# Side-chain preferences of a minibinder against a Treponema Hpt domain

## The starting interface

The starting design was an 88-residue minibinder that lay with its second and third helices against a largely helical site on the target, an Hpt domain-containing protein from Treponema.

Target sequence: MNDLNNQNVPKIQKAYEKCGCNYADALERFGSETLVEKIALKFLDDDSFSVLEEKMKGDDIYEKFRAAHGFKGVCANLGFSSLFELASELTEKFRAGQTEGTSEIFKELKNRKESLTGALREAAD

Starting binder sequence: SGKVDLTNPEVLYRIFKLVNPNLVKSVEKYERNEVRLERAAKGGKGDPEEIEREVRRLVLESMFELAKTIFDVDPELKEEFARRGANQ

A model of the two together, with the target as the first chain:
């Protein structure tokens, strides 16, 4: 009977929460639910994850650092907390010149990114 | 009124301070943390001024990319940035 709060919650907010992301942080940063929605949906076209994925295939740890740092920044701006955690871990490993365990971290990051993009697409419907 | 250069990251940063101070506050907190992480990675041995300068450059590049996204989805906000920048 008391489902009115669930029906009043923006679909984009539900997608954030389903994926362990921080909608309130994004809303405070951008000041408008409409702007948050538009910017979050634009993430579906964002290249920074694809750049990171490409660099993970190579041997240049500085380029891996730059790519991981770039994606981390996108996640920070958008309140994508669960992705930010793993992107930060990758960034710090590469900053320290380390690659041990980074393939496993990237695999989980990719899984979380795919879940988030799926939830965002469903919210856009 | 002159046209502001919205492709200049320092210009965008100053205008963001006027138009969206919460975003700038978040960016500045992120920058402080990035400086701390870079110093820790160098074991405290790096040049503090160089570290701050390089971190700031990367943060401004990230803010520029975010601004392009914002202006794409909100053209009215782009016009406000242009007005605010011209009235510096």

All structures were models, and every effect on binding was predicted from them rather than measured.

Binder helix 2 ran from the target's Glu28 and Arg29, past Ala76, to a polar patch formed by the target's His69, Lys72 and Arg95. Helix 3 set nonpolar side chains against the target's Phe30 and Ile39, with salt bridges to target Arg66 and Lys42 on either side.

All mutations were in the binder. Each variant was built from and compared with the parent sequence, meaning the best design up to that point, and replaced it only if predicted to be better.

## Helix 3 and the margins of the site

N20E+L66N altered a loop asparagine hydrogen-bonded to the backbone of target Arg29 and a helix 3 leucine resting on target Phe30 and Asn77. Predicted engagement of the target waned. Glu20 only grazed target Leu35, and Asn66 only brushed target Gly73, Val74 and Asn77. Either the missing hydrogen bond or the loss of nonpolar cover for Phe30 could have been responsible.

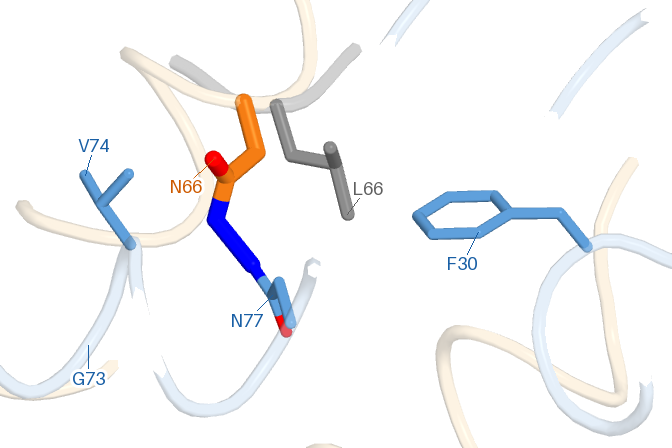
L66N beside target Phe30, Gly73, Val74 and Asn77, with the old side chain in gray, the new in orange and target residues in blue. Here and below, any dashes link polar atoms that lie close in one sampled model; the text counts only contacts that most of the models share.

S62D+D74L changed a helix 3 serine that skimmed target Gly73 and Asn77, and a loop aspartate at the fringe of target Leu35. The pair seemed highly unfavorable to predicted binding. The complex could not be modelled reliably, and the faint original contacts offered little explanation.

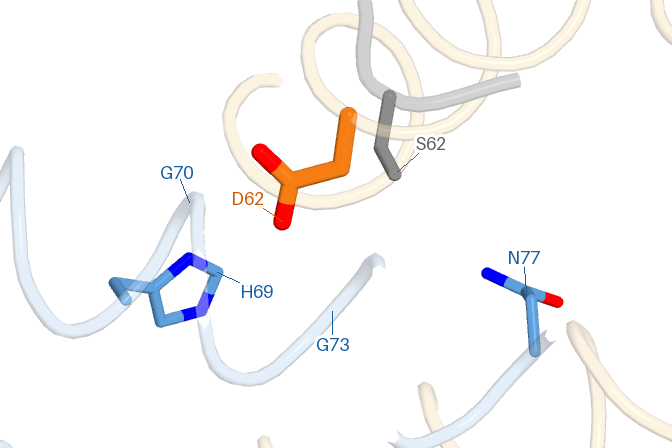
S62D with target His69, Gly70, Gly73 and Asn77.

E38K+V73K put lysines in place of a helix 2 glutamate paired with target Arg95 and a helix 3 valine lying against target Lys38. Predicted affinity weakened sharply, and no dependable placement emerged. Each new positive charge would have faced a basic target residue, making repulsion plausible.

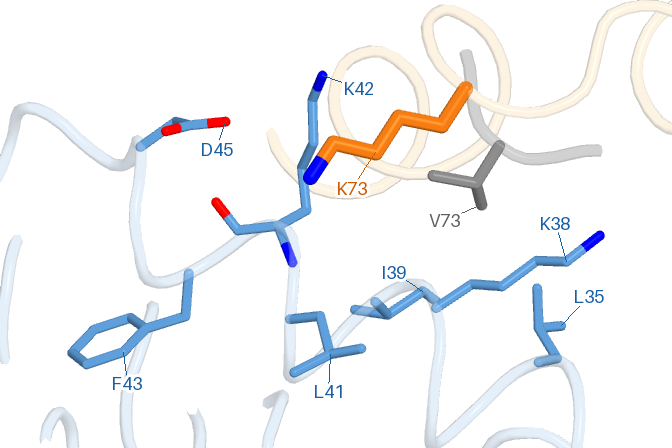
V73K, overlaid on the parent's pose, with target Leu35, Lys38, Ile39 and Lys42.

N22A+V73I removed a helix 2 amide hydrogen-bonded to the backbone of target Glu28 and enlarged the valine beside target Lys38. Modelled engagement fell steeply, leaving the binder's position uncertain. Alanine has no side-chain hydrogen-bond donor, and isoleucine may have fitted less well, but the effects could not be separated.

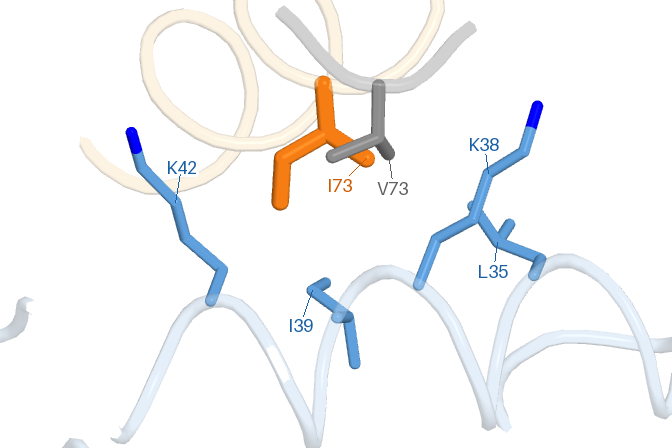
V73I with target Leu35, Lys38, Ile39 and Lys42.

## The faces of helices 2 and 3

L37F+E61S replaced a helix 2 leucine resting on target Glu92 and the helix 3 glutamate salt-bridged to target Arg66. The combination appeared very unfavorable to computed binding, and gave no trustworthy complex. Serine could not preserve the charge pair, while the phenyl ring may have crowded a polar surface.

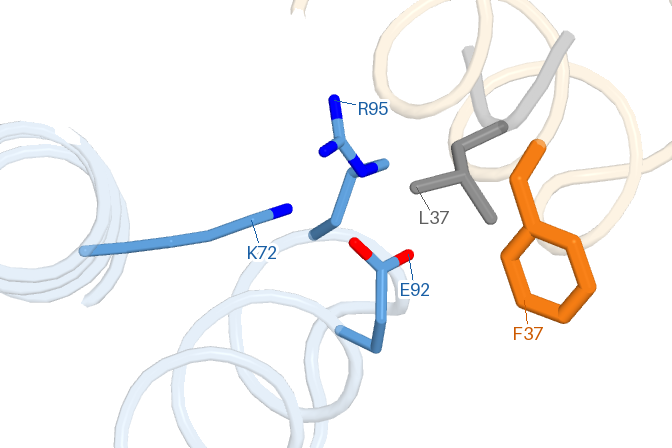
L37F, overlaid on the parent's pose, with target Lys72, Glu92 and Arg95.

V27F+A40E changed two helix 2 residues that had no consistent contact with the target. Predicted affinity improved, and this variant became the parent sequence. Phe27 lightly touched target Asn77, while Glu40 made no lasting contact. Elsewhere, binder Asn20 gained a hydrogen bond to the backbone of target Phe30 and binder Tyr30 reached target Phe84, although binder Leu37, Leu58 and Leu66 each lost some packing. The benefit may have come indirectly, from a shift in how helix 2 sat.

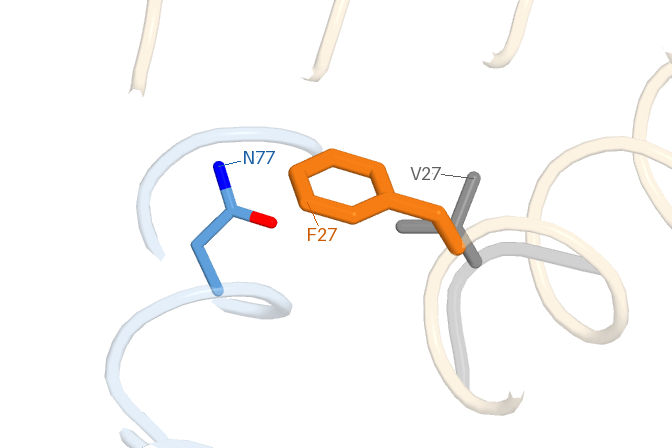
V27F beside target Asn77.

S62D+E65R altered two helix 3 residues, neither in steady contact with the target in the new parent. Predicted engagement dropped markedly. The replacements also stayed clear of the target, yet binder Ser26 lost its contact with target Arg29, and binder Val73 with target Ile39. The contacts did not reveal why, though both variants carrying Asp62 had fared badly.

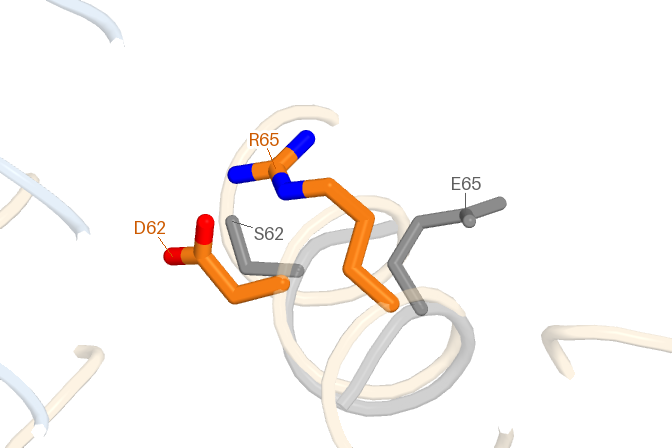
S62D+E65R, with no target residue near enough to be drawn.

E34R+E38D reversed the charge of helix 2's Glu34, which hydrogen-bonded to target His69 and paired with target Lys72 and Arg95, and shortened Glu38, another partner of Arg95. These changes seemed strongly adverse to predicted binding. No reliable arrangement was found, perhaps because arginine brought a positive charge into an already basic patch.

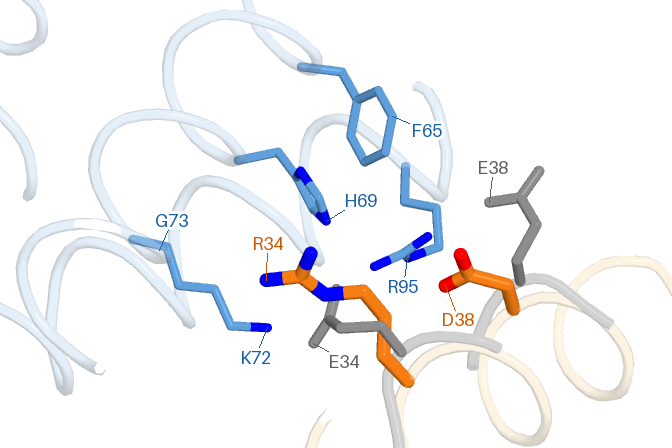
E34R+E38D, overlaid on the parent's pose, with target His69, Lys72 and Arg95.

F27W+L66R enlarged the ring grazing target Asn77 and replaced the leucine on target Phe30. Computed affinity weakened greatly. Trp27 still only skimmed Asn77, while Arg66 left Phe30, lay against target Val74 and Asn77, and formed a salt bridge with target Asp46. The binder's Asn20 and Tyr30 lost their recent gains, and its Arg57 approached the like-charged target Arg66. The new salt bridge apparently did not offset these changes.

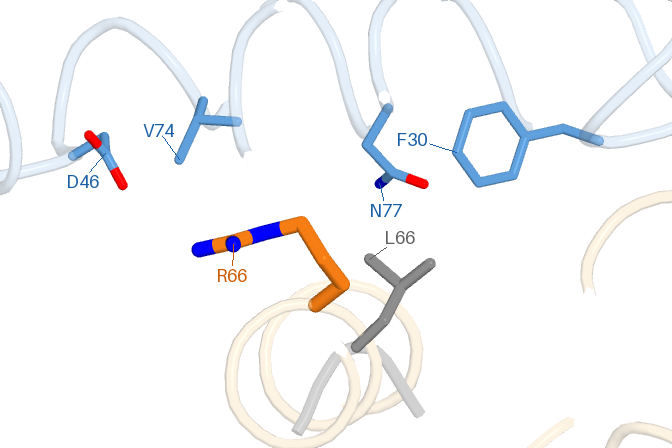
L66R with target Phe30, Asp46, Val74 and Asn77.

## Helix 2 along the basic patch

S26D+E34H changed the serine lying against target Arg29 and the glutamate engaging target His69, Lys72 and Arg95. Predicted engagement declined severely, and the binder could not be placed with confidence. Aspartate might in principle complement Arg29, but histidine could not supply the negative charge that the basic patch probably favored.

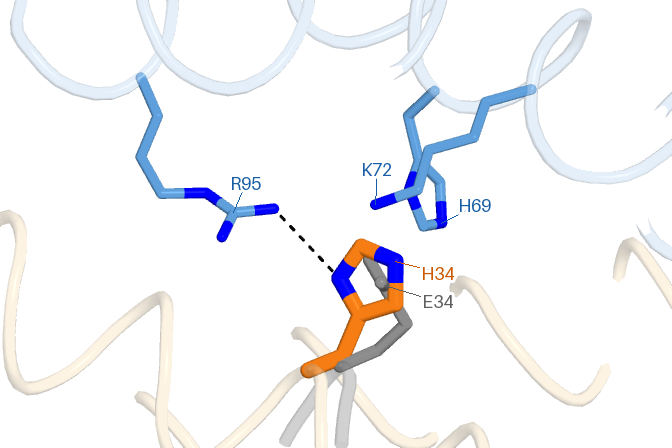
E34H with target His69, Lys72 and Arg95.

F27M+E34L exchanged the ring near target Asn77 for a flexible chain and made the same glutamate nonpolar. The pair appeared highly detrimental to modelled binding, with no credible complex. Leucine would have left target His69, Lys72 and Arg95 without their shared polar partner.

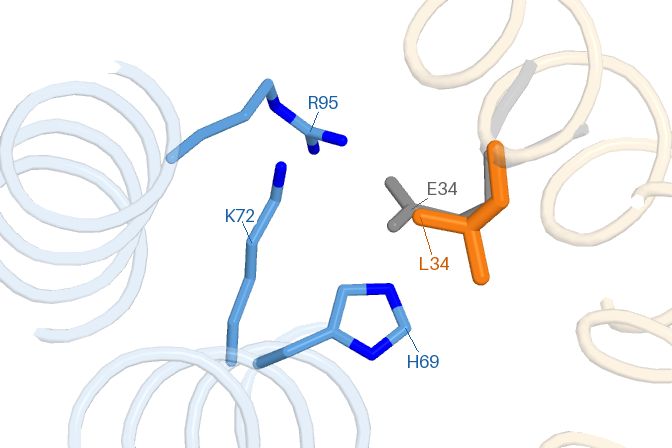
E34L with target His69, Lys72 and Arg95.

Y30M+L37R replaced the tyrosine covering target Lys72, Ala76 and Phe84 and the leucine now only brushing target Lys72, Glu92 and Arg95. Predicted affinity was much weaker, and the placement unresolved. Methionine lacks a flat aromatic face, and arginine may have been repelled by the basic residues despite the nearby Glu92.

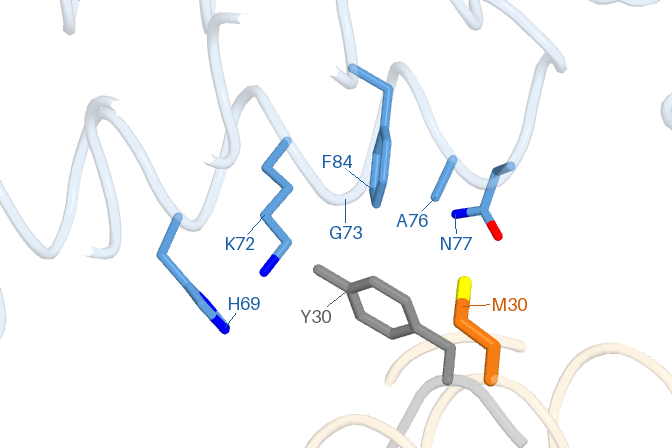
Y30M with target Lys72, Ala76, Asn77 and Phe84.

E34Q+E38K neutralized the glutamate bridging target Lys72 and Arg95 and reversed the charge of its neighbor on Arg95. Computed engagement diminished drastically, again without a dependable model. Glutamine retains glutamate's shape and can still hydrogen-bond, so charge was the likely issue, although Lys38 alone could have accounted for the loss.

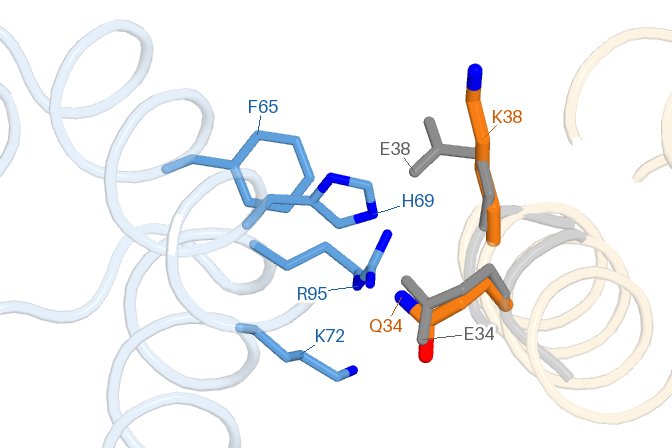
E34Q+E38K, overlaid on the parent's pose, with target His69, Lys72 and Arg95.

## Packing around the target's Arg29, Leu35 and Arg95

L23F+I70G enlarged the helix 2 leucine on target Arg29 and removed the helix 3 isoleucine side chain then resting on target Leu35. The changes seemed very unfavorable to predicted binding, and no convincing complex formed. The ring may have been too bulky, while glycine both forfeits packing and tends to destabilize helices.

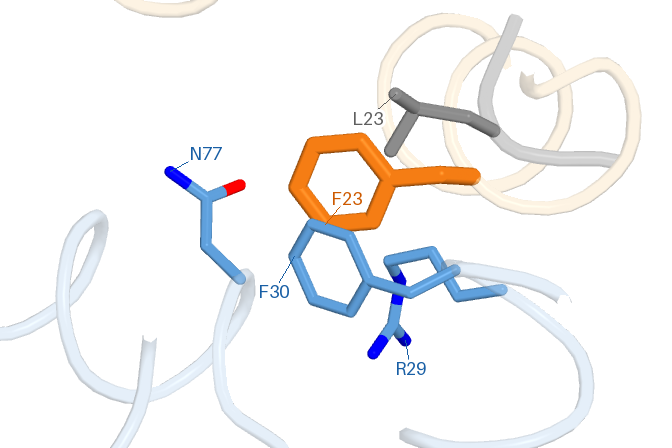
L23F, overlaid on the parent's pose, with target Arg29, Phe30 and Asn77.

L37K+E38S altered the leucine skirting target Lys72, Glu92 and Arg95 and the glutamate paired with Arg95. Expected affinity fell sharply, with the binding geometry left in doubt. Together they made this stretch more positive opposite a basic surface, which may have been the cause.

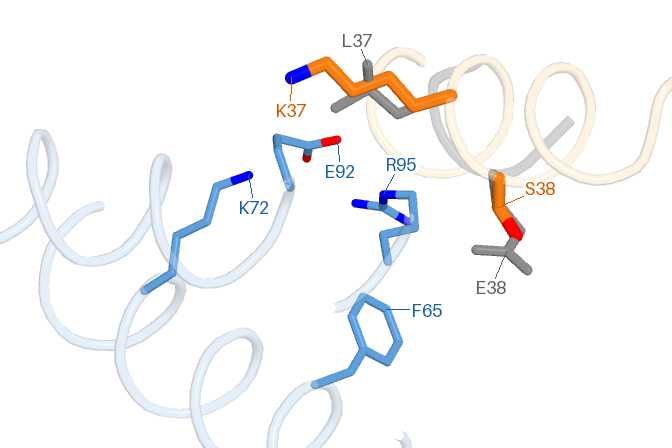
L37K+E38S with target Phe65, Lys72, Glu92 and Arg95.

I70P+V73I changed the isoleucine on target Leu35 and the valine nestled among target Lys38, Ile39 and Lys42. Predicted engagement waned greatly. Pro70 scarcely reached Leu35, Ile73 kept only Lys38, and binder Asn20, Asn22 and Tyr30 also lost contacts. Proline may have distorted helix 3, although Ile73 had now appeared in two poor variants.

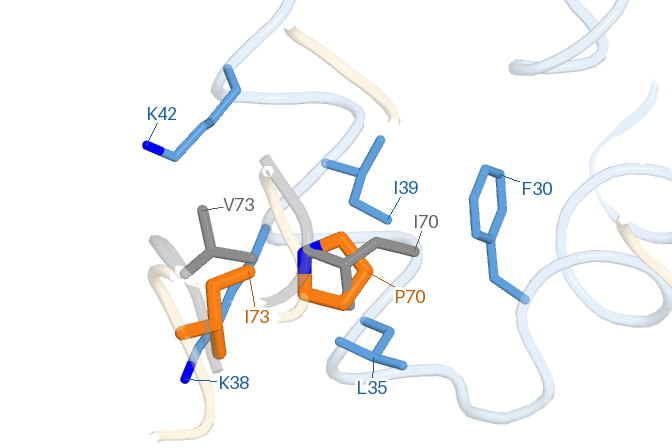
I70P+V73I with target Leu35, Lys38, Ile39 and Lys42.

L23I+E38A moved the branch point of the leucine on target Arg29 and trimmed the glutamate salt-bridged to target Arg95. The pair appeared strongly favorable to predicted binding, and the variant became the parent sequence. Ile23 contacted both Arg29 and target Phe30, while Ala38 sat against Arg95. Binder Asn20 traded its hydrogen bond to the Phe30 backbone for one to the backbone of target Glu28, and now leaned on Phe30. Binder Asp72 lost its salt bridge to target Lys42. Closer packing may have driven the gain, and neither lost salt bridge was essential in this setting.

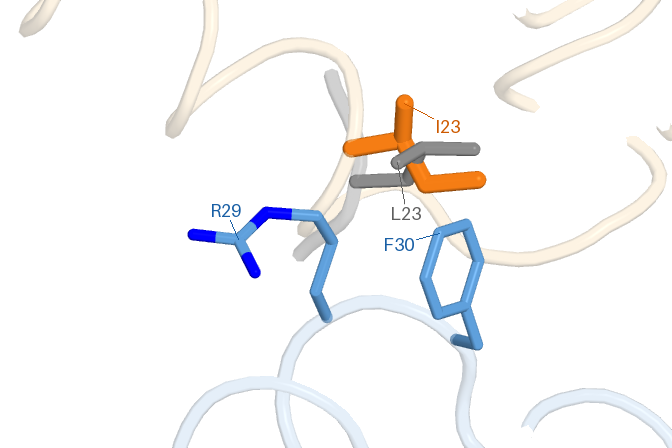
L23I with target Arg29 and Phe30.

## The binder's aromatic residues and their neighbors

Y30F+L66I removed the hydroxyl from the tyrosine on target Lys72 and Ala76 and reshaped the leucine on target Phe30 and Asn77. Predicted affinity stayed about the same, so the parent was retained. Both replacements kept those contacts, and the binder's new ring also touched target His69. Aromatic character at 30 and aliphatic bulk at 66 probably mattered more than the exact residues.

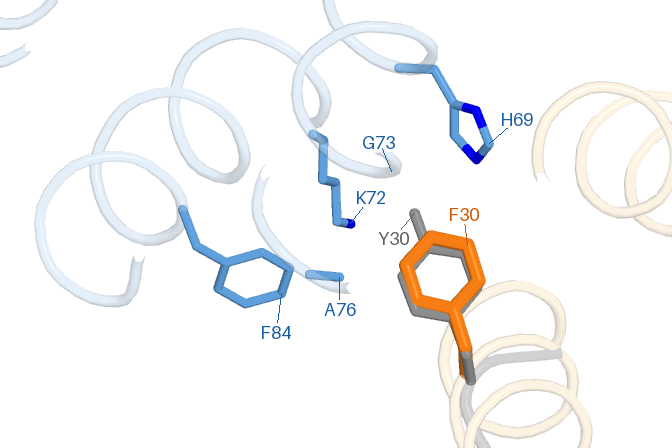
Y30F with target His69, Lys72, Ala76 and Phe84.

F27V+A38E restored two starting residues, replacing the ring now settled on target Asn77 and the alanine against target Arg95. Modelled engagement weakened. Val27 only grazed Asn77, and binder Asn20 lost its hydrogen bonds to target Glu28 and Arg29 and its packing against target Phe30. Salt bridges returned from binder Glu38 to Arg95 and from binder Asp72 to target Lys42, but apparently did not compensate. Neither reversion could be blamed alone.

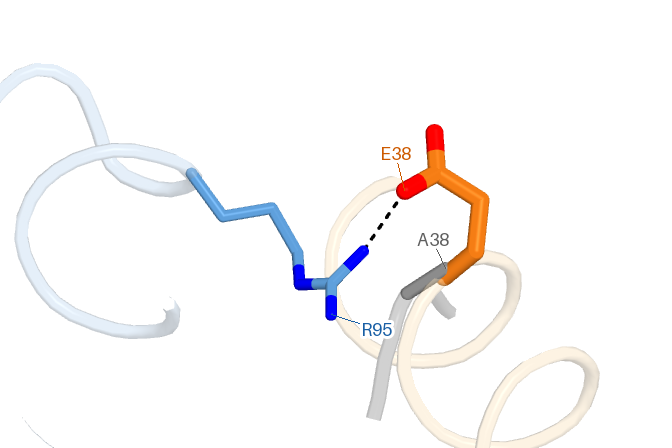
A38E beside target Arg95.

## The interface as a whole

The best design carried L23I+V27F+E38A+A40E. It was predicted to bind far better than the starting design, through a confidently modelled interface.

Final binder sequence: SGKVDLTNPEVLYRIFKLVNPNIVKSFEKYERNEVRLAREAKGGKGDPEEIEREVRRLVLESMFELAKTIFDVDPELKEEFARRGANQ

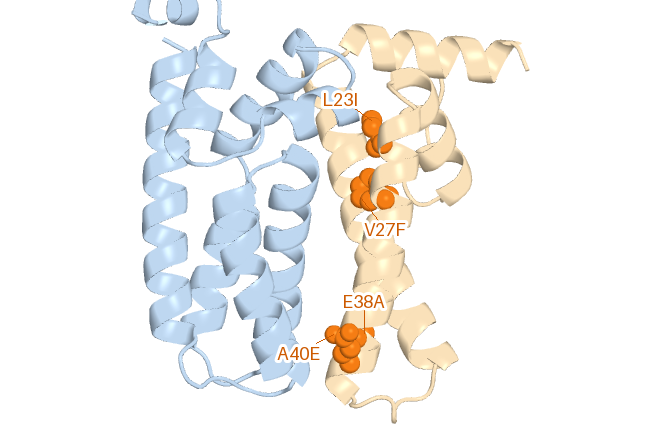
The final complex, with the target in pale blue, the binder in pale orange and the side chains that differ from the start as orange spheres.

Because mutations always came in pairs, preferences at single positions remained inferences. Around the target's Glu28, Arg29 and Phe30, the predictions favored hydrogen bonds from binder Asn20, Asn22 and Ser26, with isoleucine at 23. They favored phenylalanine at 27 against target Asn77, tyrosine or phenylalanine at 30 over target Lys72 and Ala76, and leucine or isoleucine at 66 on target Phe30.

At the basic patch, the predictions favored glutamate at binder position 34, as every variant that replaced it fared far worse. Beside it, nonpolar Leu37, Ala38 and Ala41 suited the target's Glu92 and Arg95. On binder helix 3, Leu58 met target Phe65, Glu61 paired with target Arg66, and Thr69 and Val73 covered the target's Lys38, Ile39 and Lys42.

The predictions argued against positive charge at binder positions 34, 37, 38 and 73, polar or charged residues at 66, aspartate at 62, and glycine or proline at 70. Overall, they favored an acidic anchor flanked by close nonpolar packing and hydrogen bonds to the target's backbone, rather than as many salt bridges as possible.